# Editing a nanobody against a bacterial DUF1842 domain-containing protein

Target sequence: MSTQSNLAGAYLAQGTIGNVGMPGAPIVHFSFVVVPSQHKVSGAVQITQATENGNYSGQVTGTLYATGLGNVTQIVAVKGTIHSEGVMPIEIPFEAHLAIDGSWNGTGGFSYANTHVESVPVTSK

Starting nanobody, numbered sequentially along the chain: EVQLVESGGGLVQPGGSLTLSCAASGFTVDDLLMAWYRQAPGKKRELVAGILGEHQKFYMDSVKGRFTISRDNAKNSVYLQMNSLRAEDTAVYYCARIERGDSDSGSNIHWGQGTLVTVSS

The predicted pose of the binder on its target:
Amino acid sequence: MSTQSNLAGAYLAQGTIGNVGMPGAPIVHFSFVVVPSQHKVSGAVQITQATENGNYSGQVTGTLYATGLGNVTQIVAVKGTIHSEGVMPIEIPFEAHLAIDGSWNGTGGFSYANTHVESVPVTSK
Amino acid sequence: EVQLVESGGGLVQPGGSLTLSCAASGFTVDDLLMAWYRQAPGKKRELVAGILGEHQKFYMDSVKGRFTISRDNAKNSVYLQMNSLRAEDTAVYYCARIERGDSDSGSNIHWGQGTLVTVSS
Repeated sequence: MSTQSNLAGAYLAQGTIGNVGMPGAPIVHFSFVVVPSQHKVSGAVQITQATENGNYSGQVTGTLYATGLGNVTQIVAVKGTIHSEGVMPIEIPFEAHLAIDGSWNGTGGFSYANTHVESVPVTSK
Repeated sequence: EVQLVESGGGLVQPGGSLTLSCAASGFTVDDLLMAWYRQAPGKKRELVAGILGEHQKFYMDSVKGRFTISRDNAKNSVYLQMNSLRAEDTAVYYCARIERGDSDSGSNIHWGQGTLVTVSS
């Protein structure tokens, strides 16, 4: 788990955005390299959903914002391009936000295609 | 010079509604992280809602479903629509611009002066 030794250096944050365990819910699985001194976040997302053509993956980049107050100590906003899995992959824009503590737990949301998800759990691995 | 001016606060009965407005000057609100915080008497200031870009809105759990944040780029303004108000929503509400950063001092947050909302019968 991330510690004081990683406050100024790069670290890996992994987890999910979504209602894990809810049938049919889209779940974003993320693996981000975070560089706090540069306010940068980048990495991979994978979306799983038990629907026809519900799986996507791609790369995102984004920004870290310190909120200074309360249980939510940082906001992370990322965007990028994801592609569907299948014979004819389709590329679409993706964006997500995370309102989280220092352990990367909190709430978030994401959008891709006609899917808009708000106020779901962000859970660190 | 960055300025944020809140308005729309007042006295309202439980179950009522208010719209708070935040007029910004010295910068444009589009493509920035704008937020509403509140501070009840004797409590720490807390993040209530935020908006980034066109679709990224977030809310604290206690206001989810009752409050809606929005922006009007033509008026350079951010709004907080507050419905189904409760006594515990009584607070001074602050508009804020949150810049990217990792500052522990909160220097990345620009505050307005605040507008008082009182929910009382």

All structures and binding effects described here were computed rather than measured.

## 1. His55 to Leu

The starting nanobody was the first template, the best design so far against which each mutant was judged. Its CDR2 residue His55 only grazed target Glu95 and Glu118. In the Leu55 mutant, the predicted interaction was weakened.

No reliable pose emerged, but the loss hinted that a hydrophobic side chain was ill suited to this acidic edge.

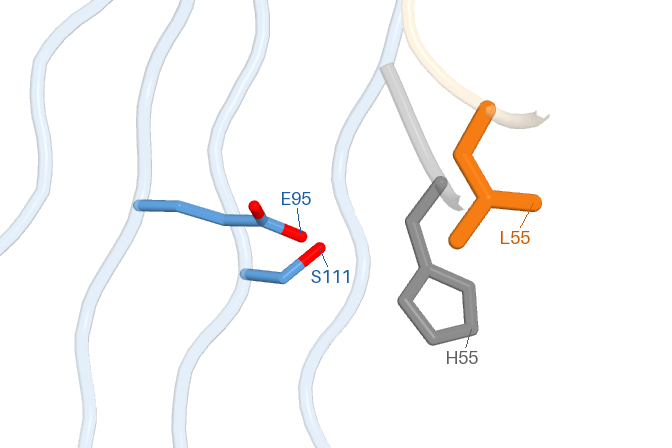
His55 to Leu, with the old side chain in gray, the new one in orange, and target Glu95 and Ser111 in blue. Only one of the repeated predictions is pictured each time, with dashes for its possible hydrogen bonds; some don't hold up in repeat predictions, and the text doesn't count them.

## 2. Arg100 to Tyr

In the binder's CDR3, Arg100 rested against target His39, Thr63 and Tyr65. Tyrosine was tried there, and modeled binding dropped.

The mutant could not be placed with confidence. A rigid aromatic ring may have fitted poorly where arginine could bend.

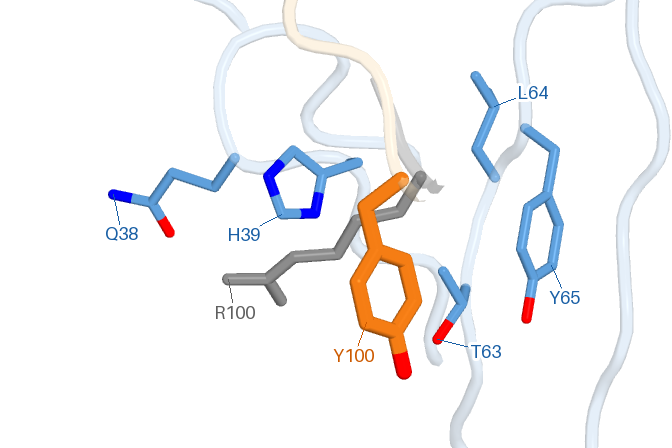
Arg100 to Tyr, beside target His39, Thr63 and Tyr65.

## 3. Gly101 to Leu

Binder Gly101 made backbone-to-backbone hydrogen bonds with target Leu64 and Ala66. Replacing it with leucine amounted to a downgrade in predicted binding.

The new contacts were uncertain. Backbone pairing draws two chains close together, so there was probably little room for a side chain.

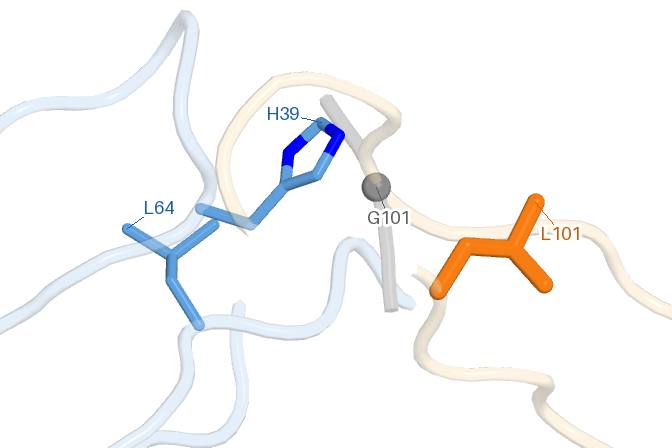
Gly101 to Leu, laid onto the template's pose near target His39 and Leu64.

## 4. Gly101 to Ser

The same glycine, paired with target Leu64 and Ala66, next became serine. The modeling suggested that this edit loosened binding relative to the template.

Again there was no dependable pose. Since even a small polar side chain was costly, the loop may have needed glycine's minimal size or its unusual freedom of backbone angles.

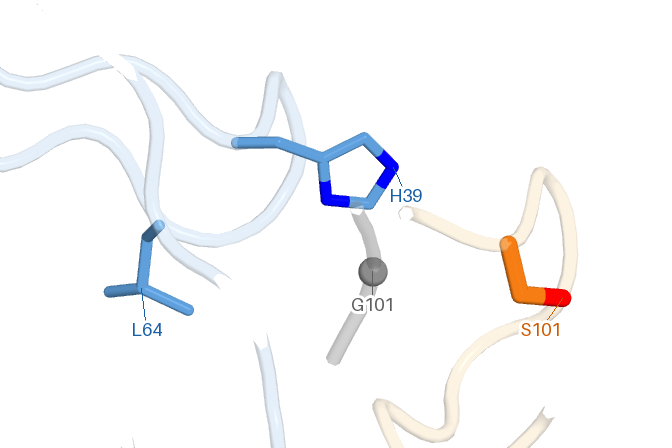
Gly101 to Ser, laid onto the template's pose near target His39 and Leu64.

## 5. Phe58 to His

Phe58, in the binder's CDR2, lay against target Ile75 and His97. In the His58 mutant, the computed interaction was weakened.

Its placement was unresolved. Histidine kept a ring, but a smaller, more polar one, likely a poorer partner for the target's hydrophobic Ile75.

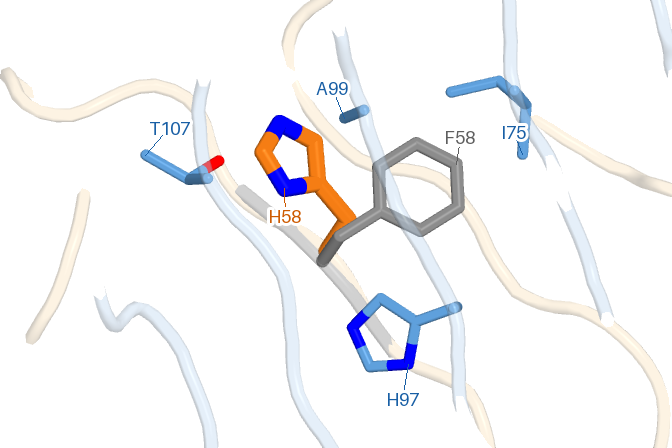
Phe58 to His, laid onto the template's pose near target Ile75, His97 and Ala99.

## 6. Arg100 to Phe

Binder Arg100, in contact with target His39, Thr63 and Tyr65, was changed to phenylalanine. Binding fell, according to the model.

No trustworthy pose was available. Phenylalanine lacks tyrosine's hydroxyl, so their shared result pointed to the bulky ring as the likely problem.

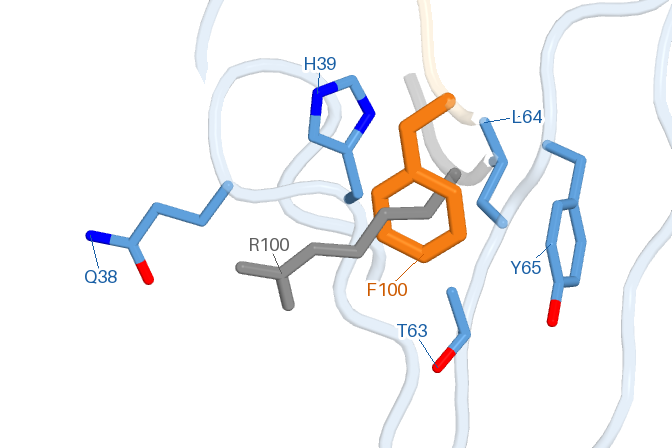
Arg100 to Phe, beside target His39, Thr63 and Tyr65.

## 7. Arg100 to Pro

The template was still the starting nanobody when proline replaced Arg100 beside target His39, Thr63 and Tyr65. This edit was an upgrade to predicted binding, and the mutant became the template.

Pro100 touched the same three target residues, so those contacts needed neither length nor positive charge. Its compact ring may have fitted where aromatics did not, while steadying the backbone next to binder Gly101.

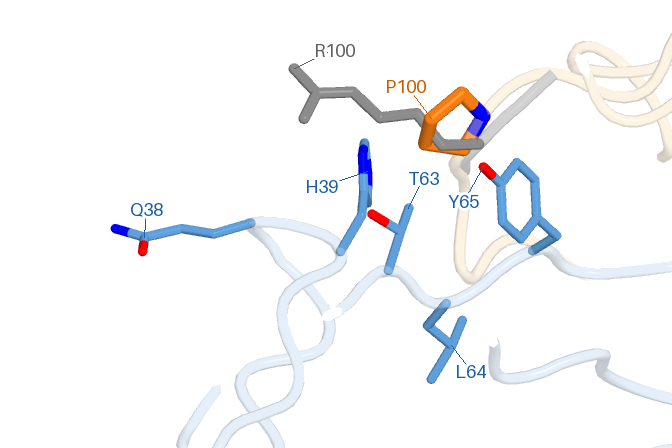
Arg100 to Pro, beside target His39, Thr63 and Tyr65.

## 8. Glu99 to Asp

Binder Glu99, in CDR3, only brushed target Tyr65. The modeled complex suggested that shortening it to aspartate tightened binding greatly, and Asp99 joined Pro100 in the template.

Asp99 also scarcely reached target Tyr65, so the contacts did not explain the gain. One possibility was that the shorter acid favored the loop's bound shape.

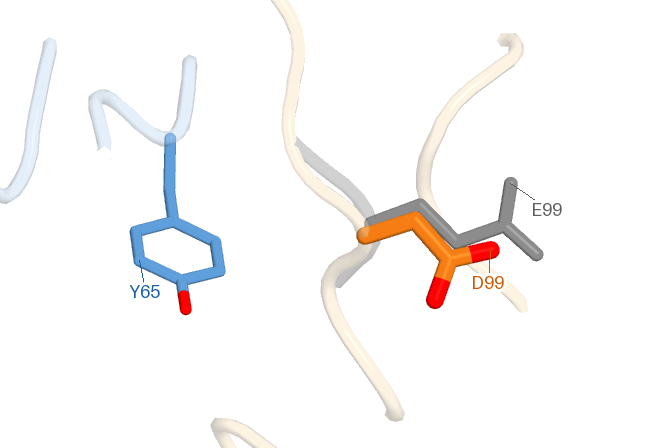
Glu99 to Asp, near target Tyr65.

## 9. Asp104 to Tyr

Farther along the binder's CDR3, Asp104 had no lasting contact with the target. In the Tyr104 mutant, the predicted interaction was strengthened, and the edit was carried forward.

Tyr104 settled against target Leu69 and Thr73, probably covering nonpolar surface that a short, charged side chain could not use. Elsewhere, binder Gln56 gained a hydrogen bond to the backbone of target His97.

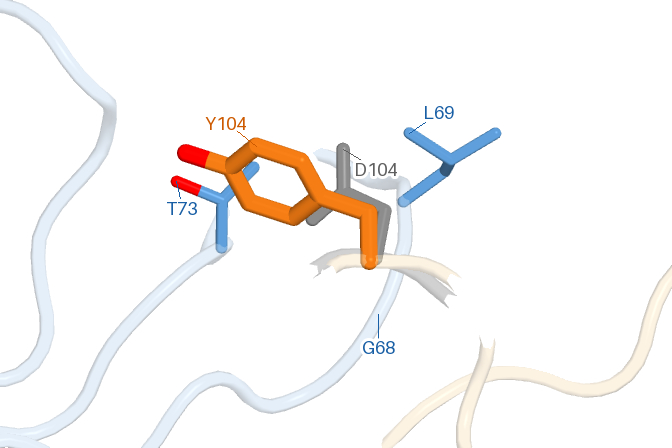
Asp104 to Tyr, near target Gly68, Leu69 and Thr73.

## 10. Phe58 to Glu

In the updated template, Phe58 touched target Ile75, His97 and Ala99. Glutamate was tried, and modeled binding dropped sharply.

Glu58 still met target His97 and Ala99 but lost Ile75. Binder Gln56 also lost its packing against target Glu95 and Ala96 and its hydrogen bond to the His97 backbone. Like the histidine mutant, this suggested that the site preferred a nonpolar ring, which may also have helped position CDR2.

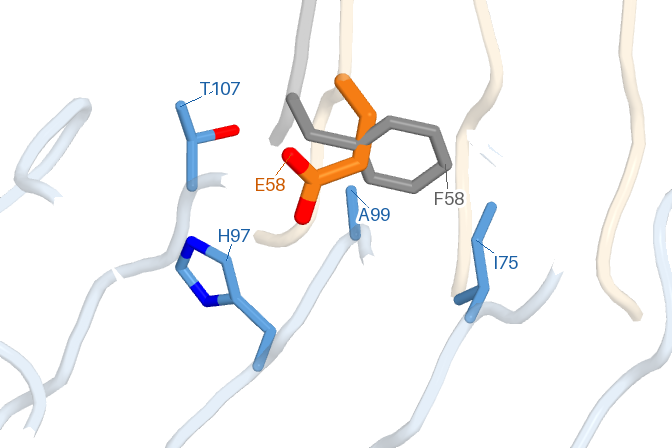
Phe58 to Glu, beside target Ile75, His97 and Ala99.

## 11. Asp99 to Tyr

Binder Asp99, in only glancing contact with target Tyr65, became tyrosine. The edit counted as a large downgrade to predicted binding.

Despite its size, Tyr99 hardly touched target Tyr65 either. Meanwhile, binder Gln56 no longer leaned on target Glu95 and Ala96 or bonded to the His97 backbone. Position 99 probably acted indirectly, with added bulk or lost charge altering how the nanobody sat.

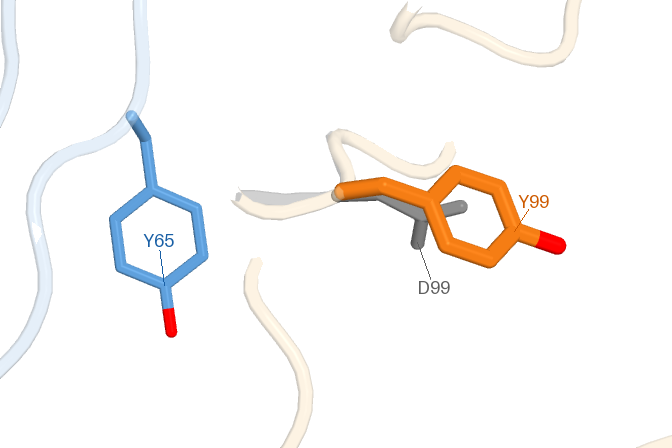
Asp99 to Tyr, near target Tyr65.

## 12. Lys57 to Arg

Lys57, in the binder's CDR2, hydrogen-bonded through its backbone to target His97. The modeled complex suggested that arginine left binding about the same, and the template kept lysine.

Arg57 made the same bond. Because the contact came from the main chain, exchanging two long, positive side chains plausibly mattered little.

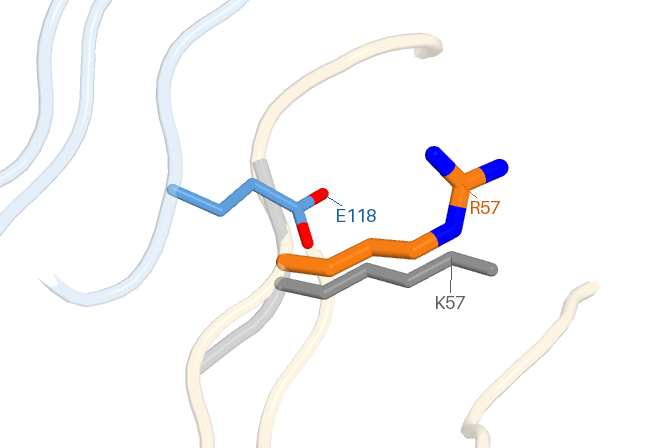
Lys57 to Arg, near target Glu118.

## 13. Asp102 to Met

Asp102, in the binder's CDR3, sat against target Pro36 and His39. In the Met102 mutant, the predicted interaction was greatly weakened.

Met102 kept target Pro36 but traded His39 for Leu64, and binder Tyr104 lost contact with target Leu69 and Thr73. The longer, nonpolar side chain may have removed a favorable polar pairing with the histidine and shifted the loop.

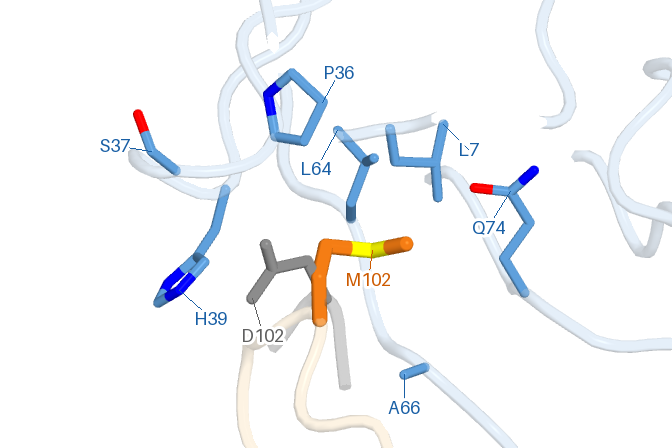
Asp102 to Met, among target Pro36, His39 and Leu64.

## 14. Gln56 to Arg

Binder Gln56 lay along target Glu95, Ala96 and His97, hydrogen-bonding to both the backbone and side chain of His97. Arginine was tried, and computed binding held roughly steady, so the template retained glutamine.

Arg56 formed a salt bridge with target Glu95, bonded to the Ala96 backbone and still touched His97. The new interactions apparently just compensated for those surrendered, a reminder that adding a salt bridge need not bring a net gain.

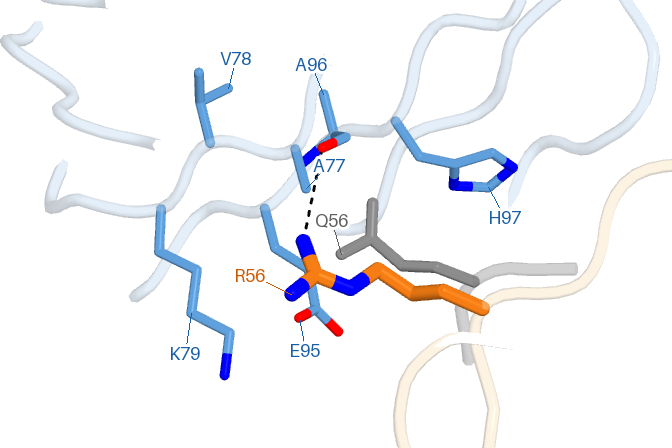
Gln56 to Arg, beside target Glu95, Ala96 and His97.

## 15. Gln56 to Ser

The same glutamine, spanning target Glu95 through His97, was shortened to serine. This was a downgrade in expected binding, and the template stayed unchanged.

Ser56 reached only target His97, keeping a hydrogen bond to it. Binder Met60, Asp102 and Tyr104 also lost their respective contacts with target Val72, His39 and Leu69. Alongside the arginine result, this suggested that position 56 needed reach as well as polarity.

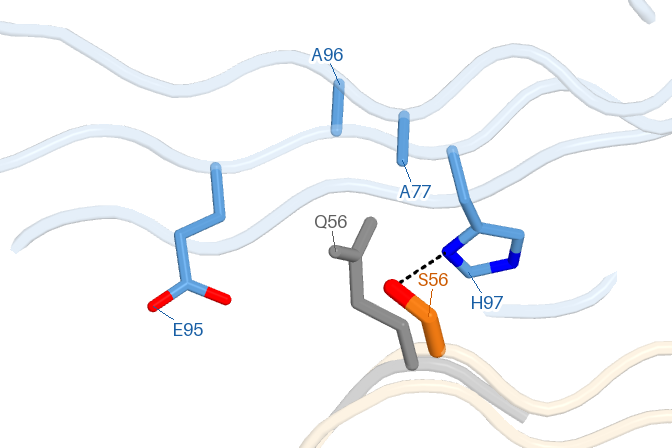
Gln56 to Ser, beside target Glu95, Ala96 and His97.

## The final design and what the target wanted

The best design combined Glu99 to Asp, Arg100 to Pro and Asp104 to Tyr. It was predicted to bind far better than the start, with a confidently modeled interface.

Final sequence: EVQLVESGGGLVQPGGSLTLSCAASGFTVDDLLMAWYRQAPGKKRELVAGILGEHQKFYMDSVKGRFTISRDNAKNSVYLQMNSLRAEDTAVYYCARIDPGDSYSGSNIHWGQGTLVTVSS

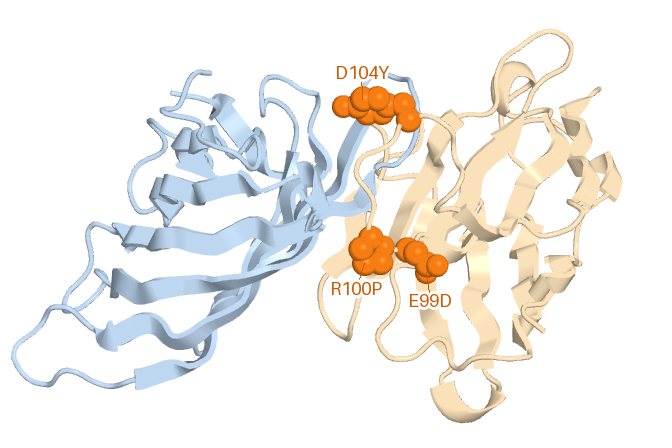
The final complex, with the target in pale blue, the binder in pale orange and the side chains that differ from the start as orange spheres.

In the binder's CDR3, the predictions favored a short acid at 99, compact proline at 100 against target His39, Thr63 and Tyr65, and glycine at 101 for backbone pairing with target Leu64 and Ala66. They also favored aspartate at 102 beside target Pro36 and His39, and tyrosine at 104 over target Leu69 and Thr73.

In CDR2, which gathered around target His97, they favored a long polar side chain at 56, either lysine or arginine at 57, and a nonpolar aromatic ring at 58 reaching target Ile75. Binder Leu33, Tyr37, Leu47, Met60, Lys64, Ile98, Asn108 and Ile109 completed the modeled interface but were never varied.

The predictions argued against leucine at binder position 55, a short side chain at 56, polar replacements at 58, aromatic bulk at 99 or 100, even a small side chain at 101, and methionine in place of the acid at 102.